Substitutions in a nanobody against ribonuclease VapC

The target is ribonuclease VapC from Arcanobacterium: MKYLLDTNVISALRRPEKNQSVFDWAKNIPPEDTYICSLTAAEIGRGIKAIAAKDELQARVLTQWFEGQVLPAFSGRILSFDLDAALIFRNFEVPAKAPIDDAYIAAIAQAHGLTVVSRNTKHFLPLGIDVVSP

The starting nanobody, numbered sequentially along its chain: QVQLVETGGGLVQPGGSLRLSCTASGFTFDINDMTWYRQAPGKQRELVAVIVADIDSTNYTDSVRGRFTISRDNTKNMVYLQMNSLKPEDTAVYYCNVLGTPSWGQGTQVTVSS

Predicted structure:
């Protein structure tokens, strides 16, 4: 089974001692079966920019983590929102039933036959896609 | 290109100890989280331990907690796994890995038998 990880799951692995459920979920998952989407990369980048306004040293640490670890680790496994995903996305009832940003992620996951991994499964369940909590 | 060379495996009696070493190259070592995995015969490779870069944060699978210790030396680009109180079920090929990457070395065999 192959998985699309959301931002919270990726971030939780920075503190494995505080995120035991994510660690336990991940321990039997081959790295090659894990994906992120370009929207998740954008979300992380925007979050770092917001932090830089008030803590530039922390933003530098997070930039090094994102650019030096996350992007290389997922090289070849970062998925875009393309036409196949758009044709799925058009059928989601958003923003009425789920956040629109999560619907973009859900559409990418469904286009590639991936299960979404999220600590906020309530955002994905109304969309009728495969989702699991770590 | 990520390159990982594991050493330190061997044959040991139950209750014994081994220290595994991993030499890493081809990436910026000190900002990358490092892991140890193991693969027993007929089983999937499983994550055993993780050490997060820049902070002293670690975690372990339950079966090794309290017996194994992951550590790193950023000056030598090395990761270690100290394995104490070894049991037959620890028998496996052990691999170090950069967290989240599908790049694997040859691994090092650990065999625990009486």
């Amino acid at each position: 089974m192959k998985y699309l990880l959301d931002t919270n799951v990726i971030s939780a692995l920075r503190r494995p001692e505080k995120n035991q459920s994510v660690f336990d979920w991940a321990k039997n998952i081959p790295p090659e079966d894990t994906y992120i989407c370009s929207l998740t990369a954008a979300e992380i980048g925007r979050g770092i920019k917001a932090i830089a306004a008030k803590d530039e040293l922390q933003a530098r640490v997070l930039t090094q983590w994102f650019e030096g670890q996350v992007l290389p680790a997922f090289s070849g496994r970062i998925l875009s929102f393309d036409l196949d995903a758009a044709l799925i996305f058009r059928n989601f009832e958003v923003p009425a039933k789920a956040p629109i940003d999560d619907a973009y992620i859900a559409a990418i996951a469904q286009a590639h036959g991936l299960t979404v991994v999220s600590r906020n499964t309530k955002h994905f369940l109304p969309l009728g896609i495969d989702v699991v909590s770590p | 290109q990520v390159q990982l060379v594991e050493t330190g495996g061997g044959l040991v009696q139950p209750g014994g100890s081994l220290r595994l070493s991993c030499t890493a190259s081809g990436f910026t070592f000190d900002i990358n989280d490092m892991t140890w995995y193991r693969q027993a015969p007929g089983k999937q490779r499983e994550l055993v331990a993780v050490i997060v870069a820049d902070i002293d944060s670690t975690n372990y699978t339950d079966s090794v907690r309290g017996r194994f210790t992951i550590s790193r030396d950023n000056t030598k680009n090395m990761v270690y796994l100290q394995m104490n109180s070894l049991k037959p079920e620890d028998t496996a090929v052990y691999y170090c890995n950069v967290l989240g990457t599908p790049s694997w070395g040859q691994g090092t065999q650990v065999t625990v038998s009486s």

All structures and binding effects here are computed rather than measured, so they may be mistaken.

Step 1. Problem: What is the verdict on L99R in CDR3? Solution: It is predicted to be detrimental. The binder's L99 only grazes the target's L13, Q69 and A73, yet with arginine there the complex cannot be modelled with confidence. A long, charged side chain may be awkward in these largely nonpolar surroundings. The starting design remains the template.

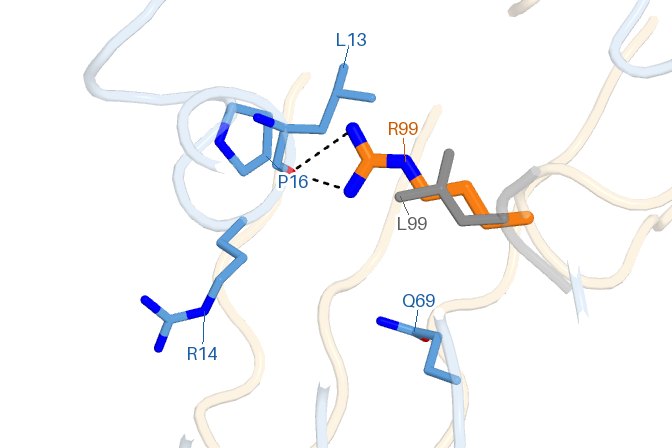
L99R near the target's L13, R14, P16 and Q69, with the old side chain gray, the new one orange and target residues blue. Only one of the repeated predictions is pictured each time, with dashes for its possible hydrogen bonds; some don't hold up in repeat predictions, and the text doesn't count them.

Step 2. Problem: What's the likely effect of V50L+S57E+N59Q in CDR2? Solution: Likely a large loss in binding. In the template, V50 and N59 rest against the target's P16 and F23. N59 also hydrogen-bonds to Q20 and the P16 backbone, and S57 to the target's E17. The variant has no reliable pose. Longer side chains could crowd this patch, and E57 could repel E17, but their effects cannot be separated.

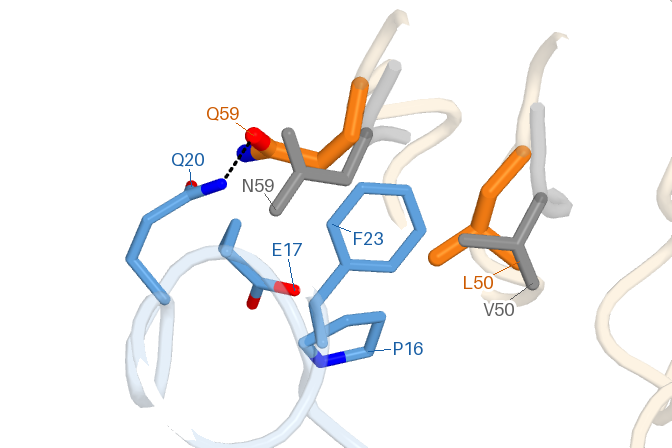
N59Q and V50L beside the target's P16, E17, Q20 and F23.

Step 3. Problem: Is the N59K variant likely to gain or lose affinity? Solution: It is likely to lose a great deal. This single CDR2 substitution is enough to leave the binding mode uncertain. Asparagine's short amide can both donate and accept hydrogen bonds, which probably suits the target's P16 backbone and Q20. Lysine reaches farther and can only donate.

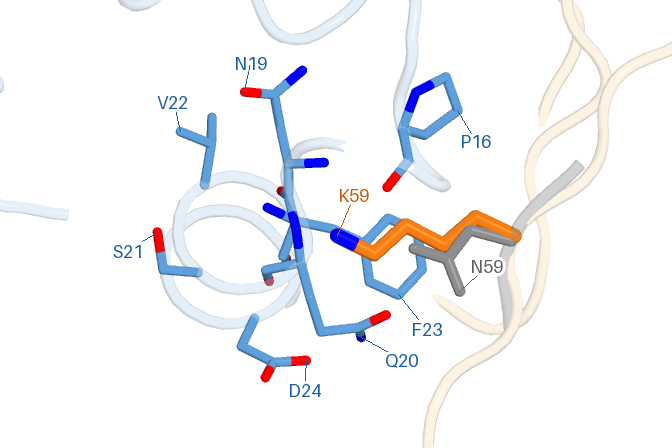
N59K, laid onto the earlier design's pose, near the target's P16, Q20 and F23.

Step 4. Problem: Is there any binding benefit from D33Y in CDR1? Solution: None; it is predicted to be a major liability. The binder's D33 lies against the target's Q69 and hydrogen-bonds to it through both backbone and side chain. The tyrosine variant cannot be placed reliably, perhaps because the ring is too bulky for this spot.

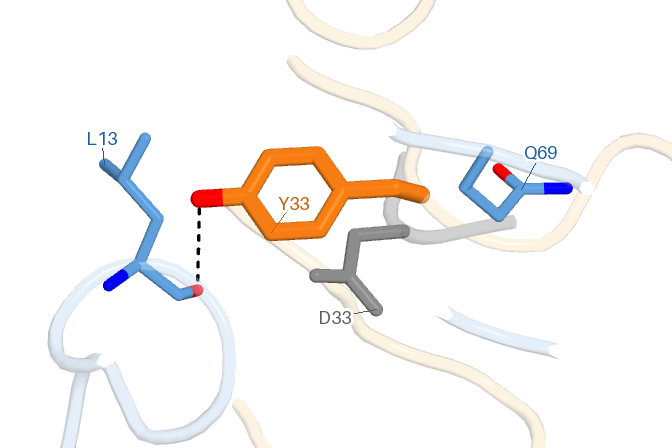
D33Y beside the target's L13 and Q69.

Step 5. Problem: Should N32Q+T58L+N59V be considered a downgrade from the template? Solution: Yes, a steep predicted downgrade. In CDR1, N32 hydrogen-bonds to the backbone of the target's G68 and leans on Q69, while T58 in CDR2 just brushes the target's E17. No dependable pose emerges for the variant. Valine cannot make the side-chain hydrogen bonds of N59, which may matter, though the other substitutions could share the blame.

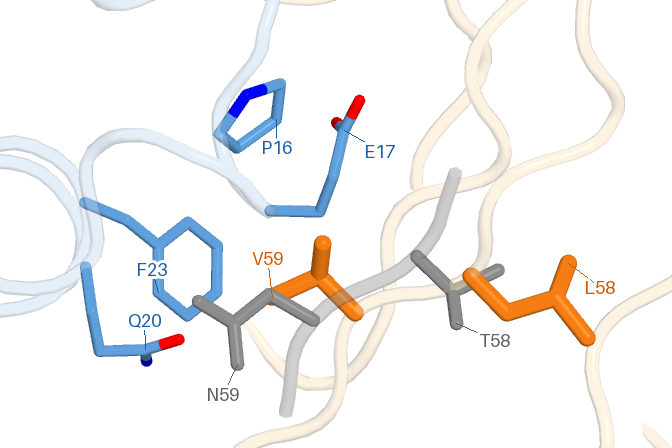
N59V and T58L near the target's P16, E17, Q20 and F23.

Step 6. Problem: What is the verdict on P102E in CDR3? Solution: It is predicted to be strongly detrimental. The binder's P102 sits against E32 in a target loop, and the glutamate variant has no trustworthy pose. The substitution brings like charges together and removes a ring that restrains the backbone, so CDR3 may lose its shape.

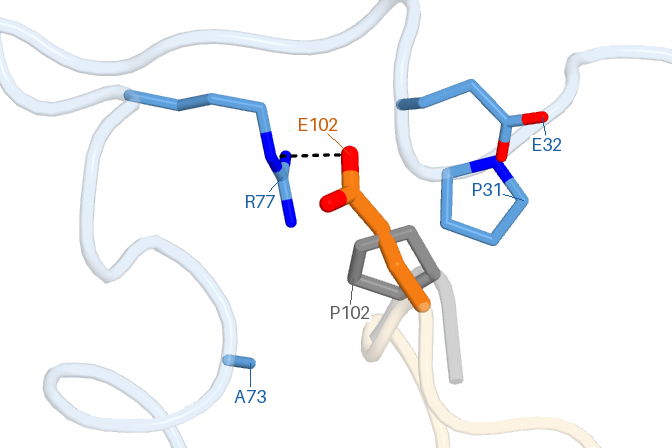
P102E near the target's P31, E32, A73 and R77.

Step 7. Problem: What's the likely effect of P102L? Solution: Likely a large loss in binding. Leucine is uncharged, yet it too leaves the complex poorly defined where proline met the target's E32. Repulsion cannot explain both results, which points to proline's compact, rigid ring as the useful feature.

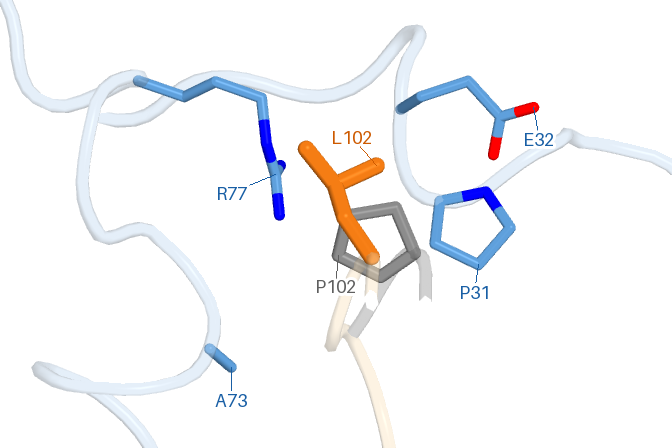
P102L near the target's P31, E32, A73 and R77.

Step 8. Problem: Is the I55T variant, in CDR2, likely to gain or lose affinity? Solution: It is likely to gain. The binder's I55 touches the target's R15, whereas T55 makes no consistent contact, so the contacts do not explain the improvement. A small polar residue may simply sit more comfortably near solvent. I55T joins the template.

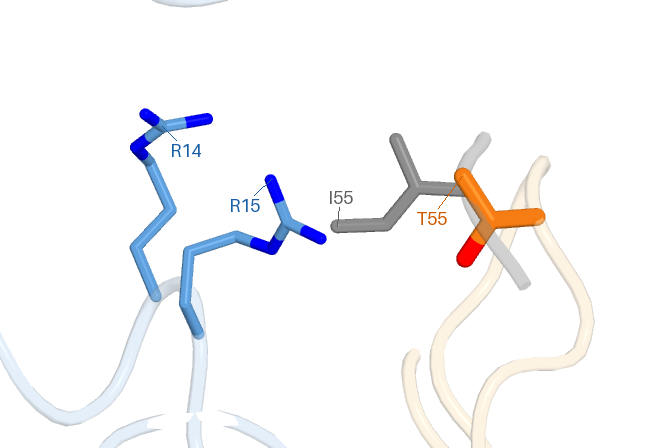
I55T near the target's R14 and R15.

Step 9. Problem: Is there any binding benefit from G100F in CDR3? Solution: Yes, a predicted benefit. Glycine offers only a backbone hydrogen bond to the target's R77. Phenylalanine keeps that bond and nestles against I10, L13 and F74, nonpolar residues on the target's helices. Covering this patch probably outweighs the lost packing between the binder's S57 and the target's E17. G100F is carried forward.

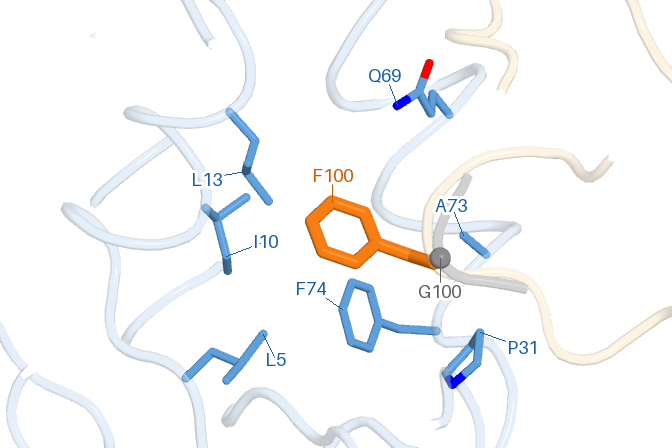
G100F among the target's I10, L13, A73 and F74.

Step 10. Problem: Should V50Y+D54S+F100Y be considered a downgrade? Solution: Yes, a large predicted downgrade. Y50 keeps valine's contacts with the target's P16 and F23, and also reaches L13 and hydrogen-bonds to its backbone. Y100 touches the same residues as F100. But in CDR2, D54S gives up a salt bridge to the target's R14 and loosens contact with V61, and the framework's T61 loses its hydrogen bond to the target's K27. Those losses, or the Y100 hydroxyl in a greasy patch, could be responsible.

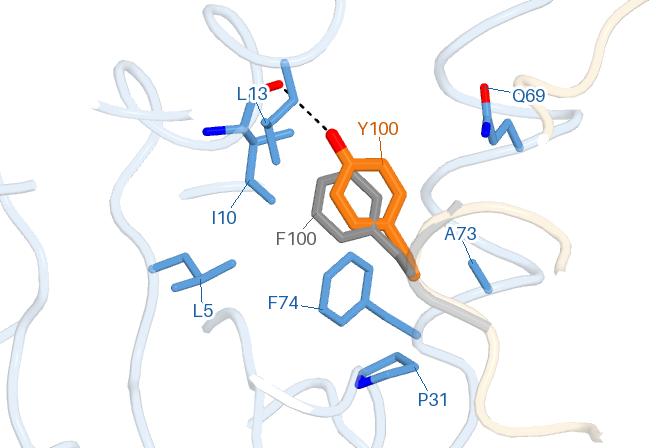
F100Y among the target's I10, L13, A73 and F74.

Step 11. Problem: What is the verdict on D33L? Solution: It is predicted to be strongly detrimental. Leucine retains the backbone hydrogen bond to the target's Q69 and reaches L13, but loses the side-chain bond. The binder's N32 and V98 gain contacts with Q69, and its L99 with L13. However, its I31 slips off the target's Q64 and G68, and N32 loses its bond to the G68 backbone. The bulkier side chain seems to unseat CDR1.

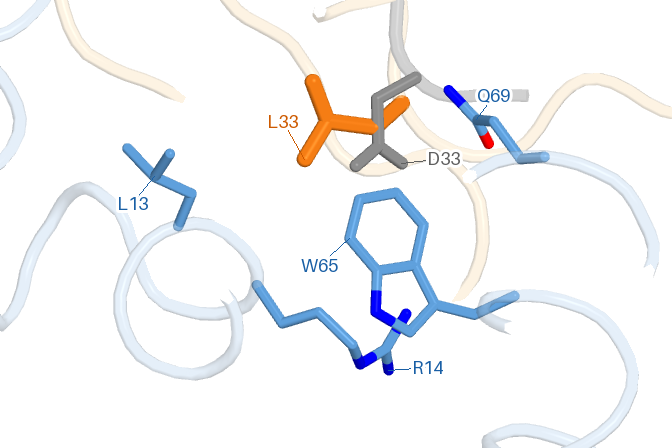
D33L near the target's L13, R14, W65 and Q69.

Step 12. Problem: What's the likely effect of V52L in CDR2? Solution: Likely a loss in binding. Both side chains lie against the target's R14 and P16, so the contacts offer no clear explanation. Valine may already fill the available space.

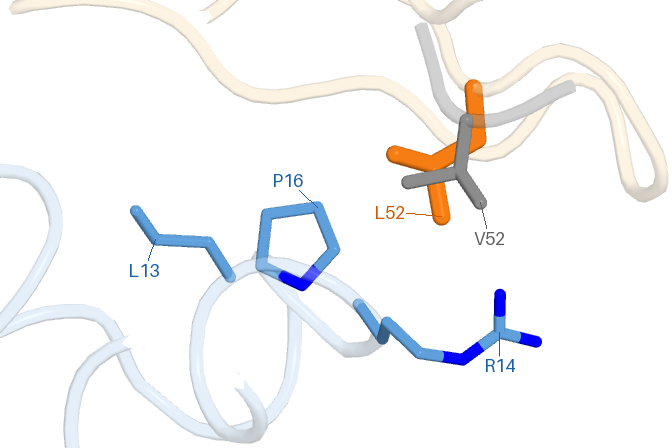
V52L beside the target's L13, R14 and P16.

Step 13. Problem: Is D33E+S57L+L99R likely to gain or lose affinity? Solution: It is likely to lose a great deal. E33 forms a salt bridge with the target's R14 and a hydrogen bond to W65, keeping the backbone bond to Q69 but not the side-chain one. L57 meets the target's R15 and E17, which serine hardly engaged. R99 settles against the target's L13 and hydrogen-bonds to its backbone and to Q69. These added contacts do not account for the result. Accommodating longer, charged side chains may cost more than they return, and L99R already fared poorly alone.

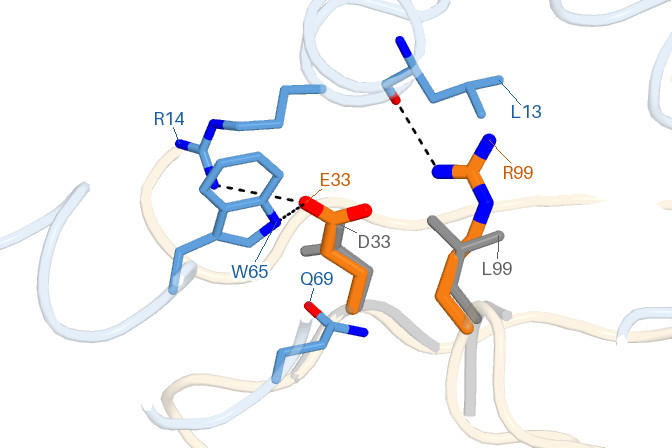
D33E and L99R near the target's L13, R14, W65 and Q69.

Step 14. Problem: Is there any binding benefit from D33T+S57A+F100L? Solution: Yes, a predicted benefit. T33 keeps only the backbone bond to the target's Q69, so aspartate's side-chain bond appears dispensable. A57 fits against the target's E17. L100 no longer reaches the target's I10 but holds L13, F74 and the bond to R77. The binder's N59, T101 and P102 gain contact with the target's E17, A73 and P31 respectively, while its I31 leaves Q64. Compact side chains may let the loops settle better, though no substitution can be credited alone. All three enter the template.

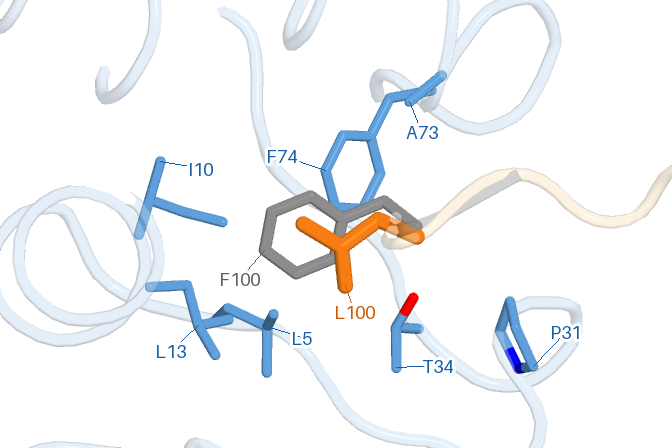
F100L among the target's I10, L13, A73 and F74.

Step 15. Problem: Should V98I+L100T+P102N in CDR3 be considered a downgrade? Solution: Yes, a large predicted downgrade. V98 skims the target's Q69, while I98 has no stable contact. T100 keeps the target's F74 and R77 but loses L13, and N102 keeps E32 but loses P31 and R77. The binder's I31 regains the target's Q64, but its N32 loses the bond to G68. Thinner nonpolar coverage and the missing proline are both plausible causes, and the template stands.

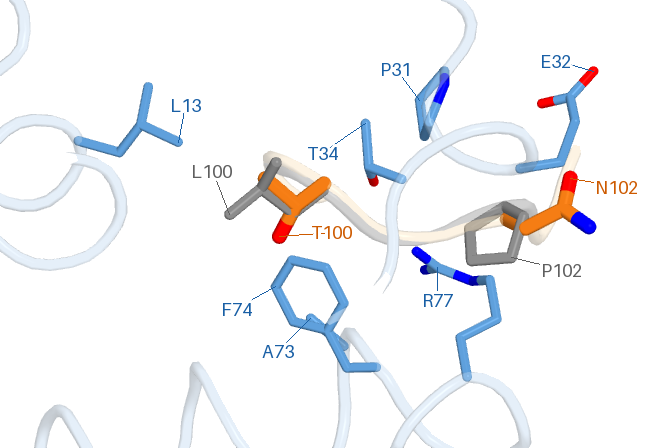
L100T and P102N near the target's L13, P31, E32, F74 and R77.

The best design is that of step 14, D33T+I55T+S57A+G100L relative to the start. It has a confidently modelled interface and is predicted to bind far better than the starting nanobody: QVQLVETGGGLVQPGGSLRLSCTASGFTFDINTMTWYRQAPGKQRELVAVIVADTDATNYTDSVRGRFTISRDNTKNMVYLQMNSLKPEDTAVYYCNVLLTPSWGQGTQVTVSS

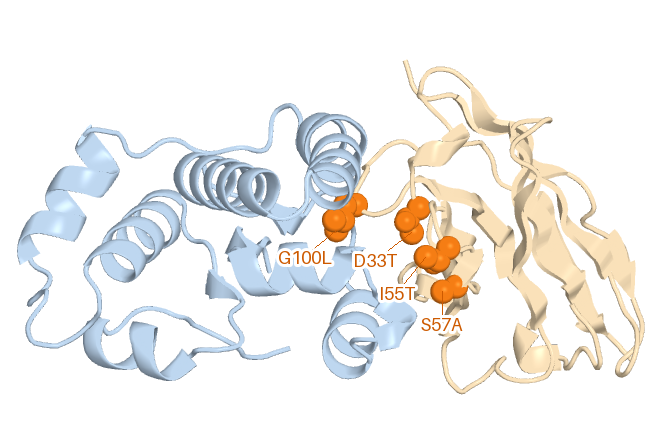
The final complex, with the target pale blue, the binder pale orange and side chains that differ from the start as orange spheres.

For this target, the predictions favor a sizeable nonpolar side chain at binder position 100, leucine or phenylalanine, covering the target's L13 and F74 while the backbone bonds to R77. Nearby, they favor keeping L99 and P102, the proline resting on the target's P31 and E32.

On the target's P16 and F23, they favor the binder's V50, V52 and N59, whose short amide bonds to Q20 and the P16 backbone. Small residues serve at 55 and 57. In CDR1, they favor N32 bonded to the target's G68 and a compact residue at 33, threonine or aspartate, whose backbone bonds to Q69. The framework also contributes, though it is never varied here: L47 meets the target's F23 and K27, and W104 meets P31.

The predictions argue against bulkier or longer residues at binder positions 33 and 52, arginine at 99, and replacing N59 or P102. They also caution against choosing substitutions just for added contacts, since several variants that make new ones are predicted to bind much worse.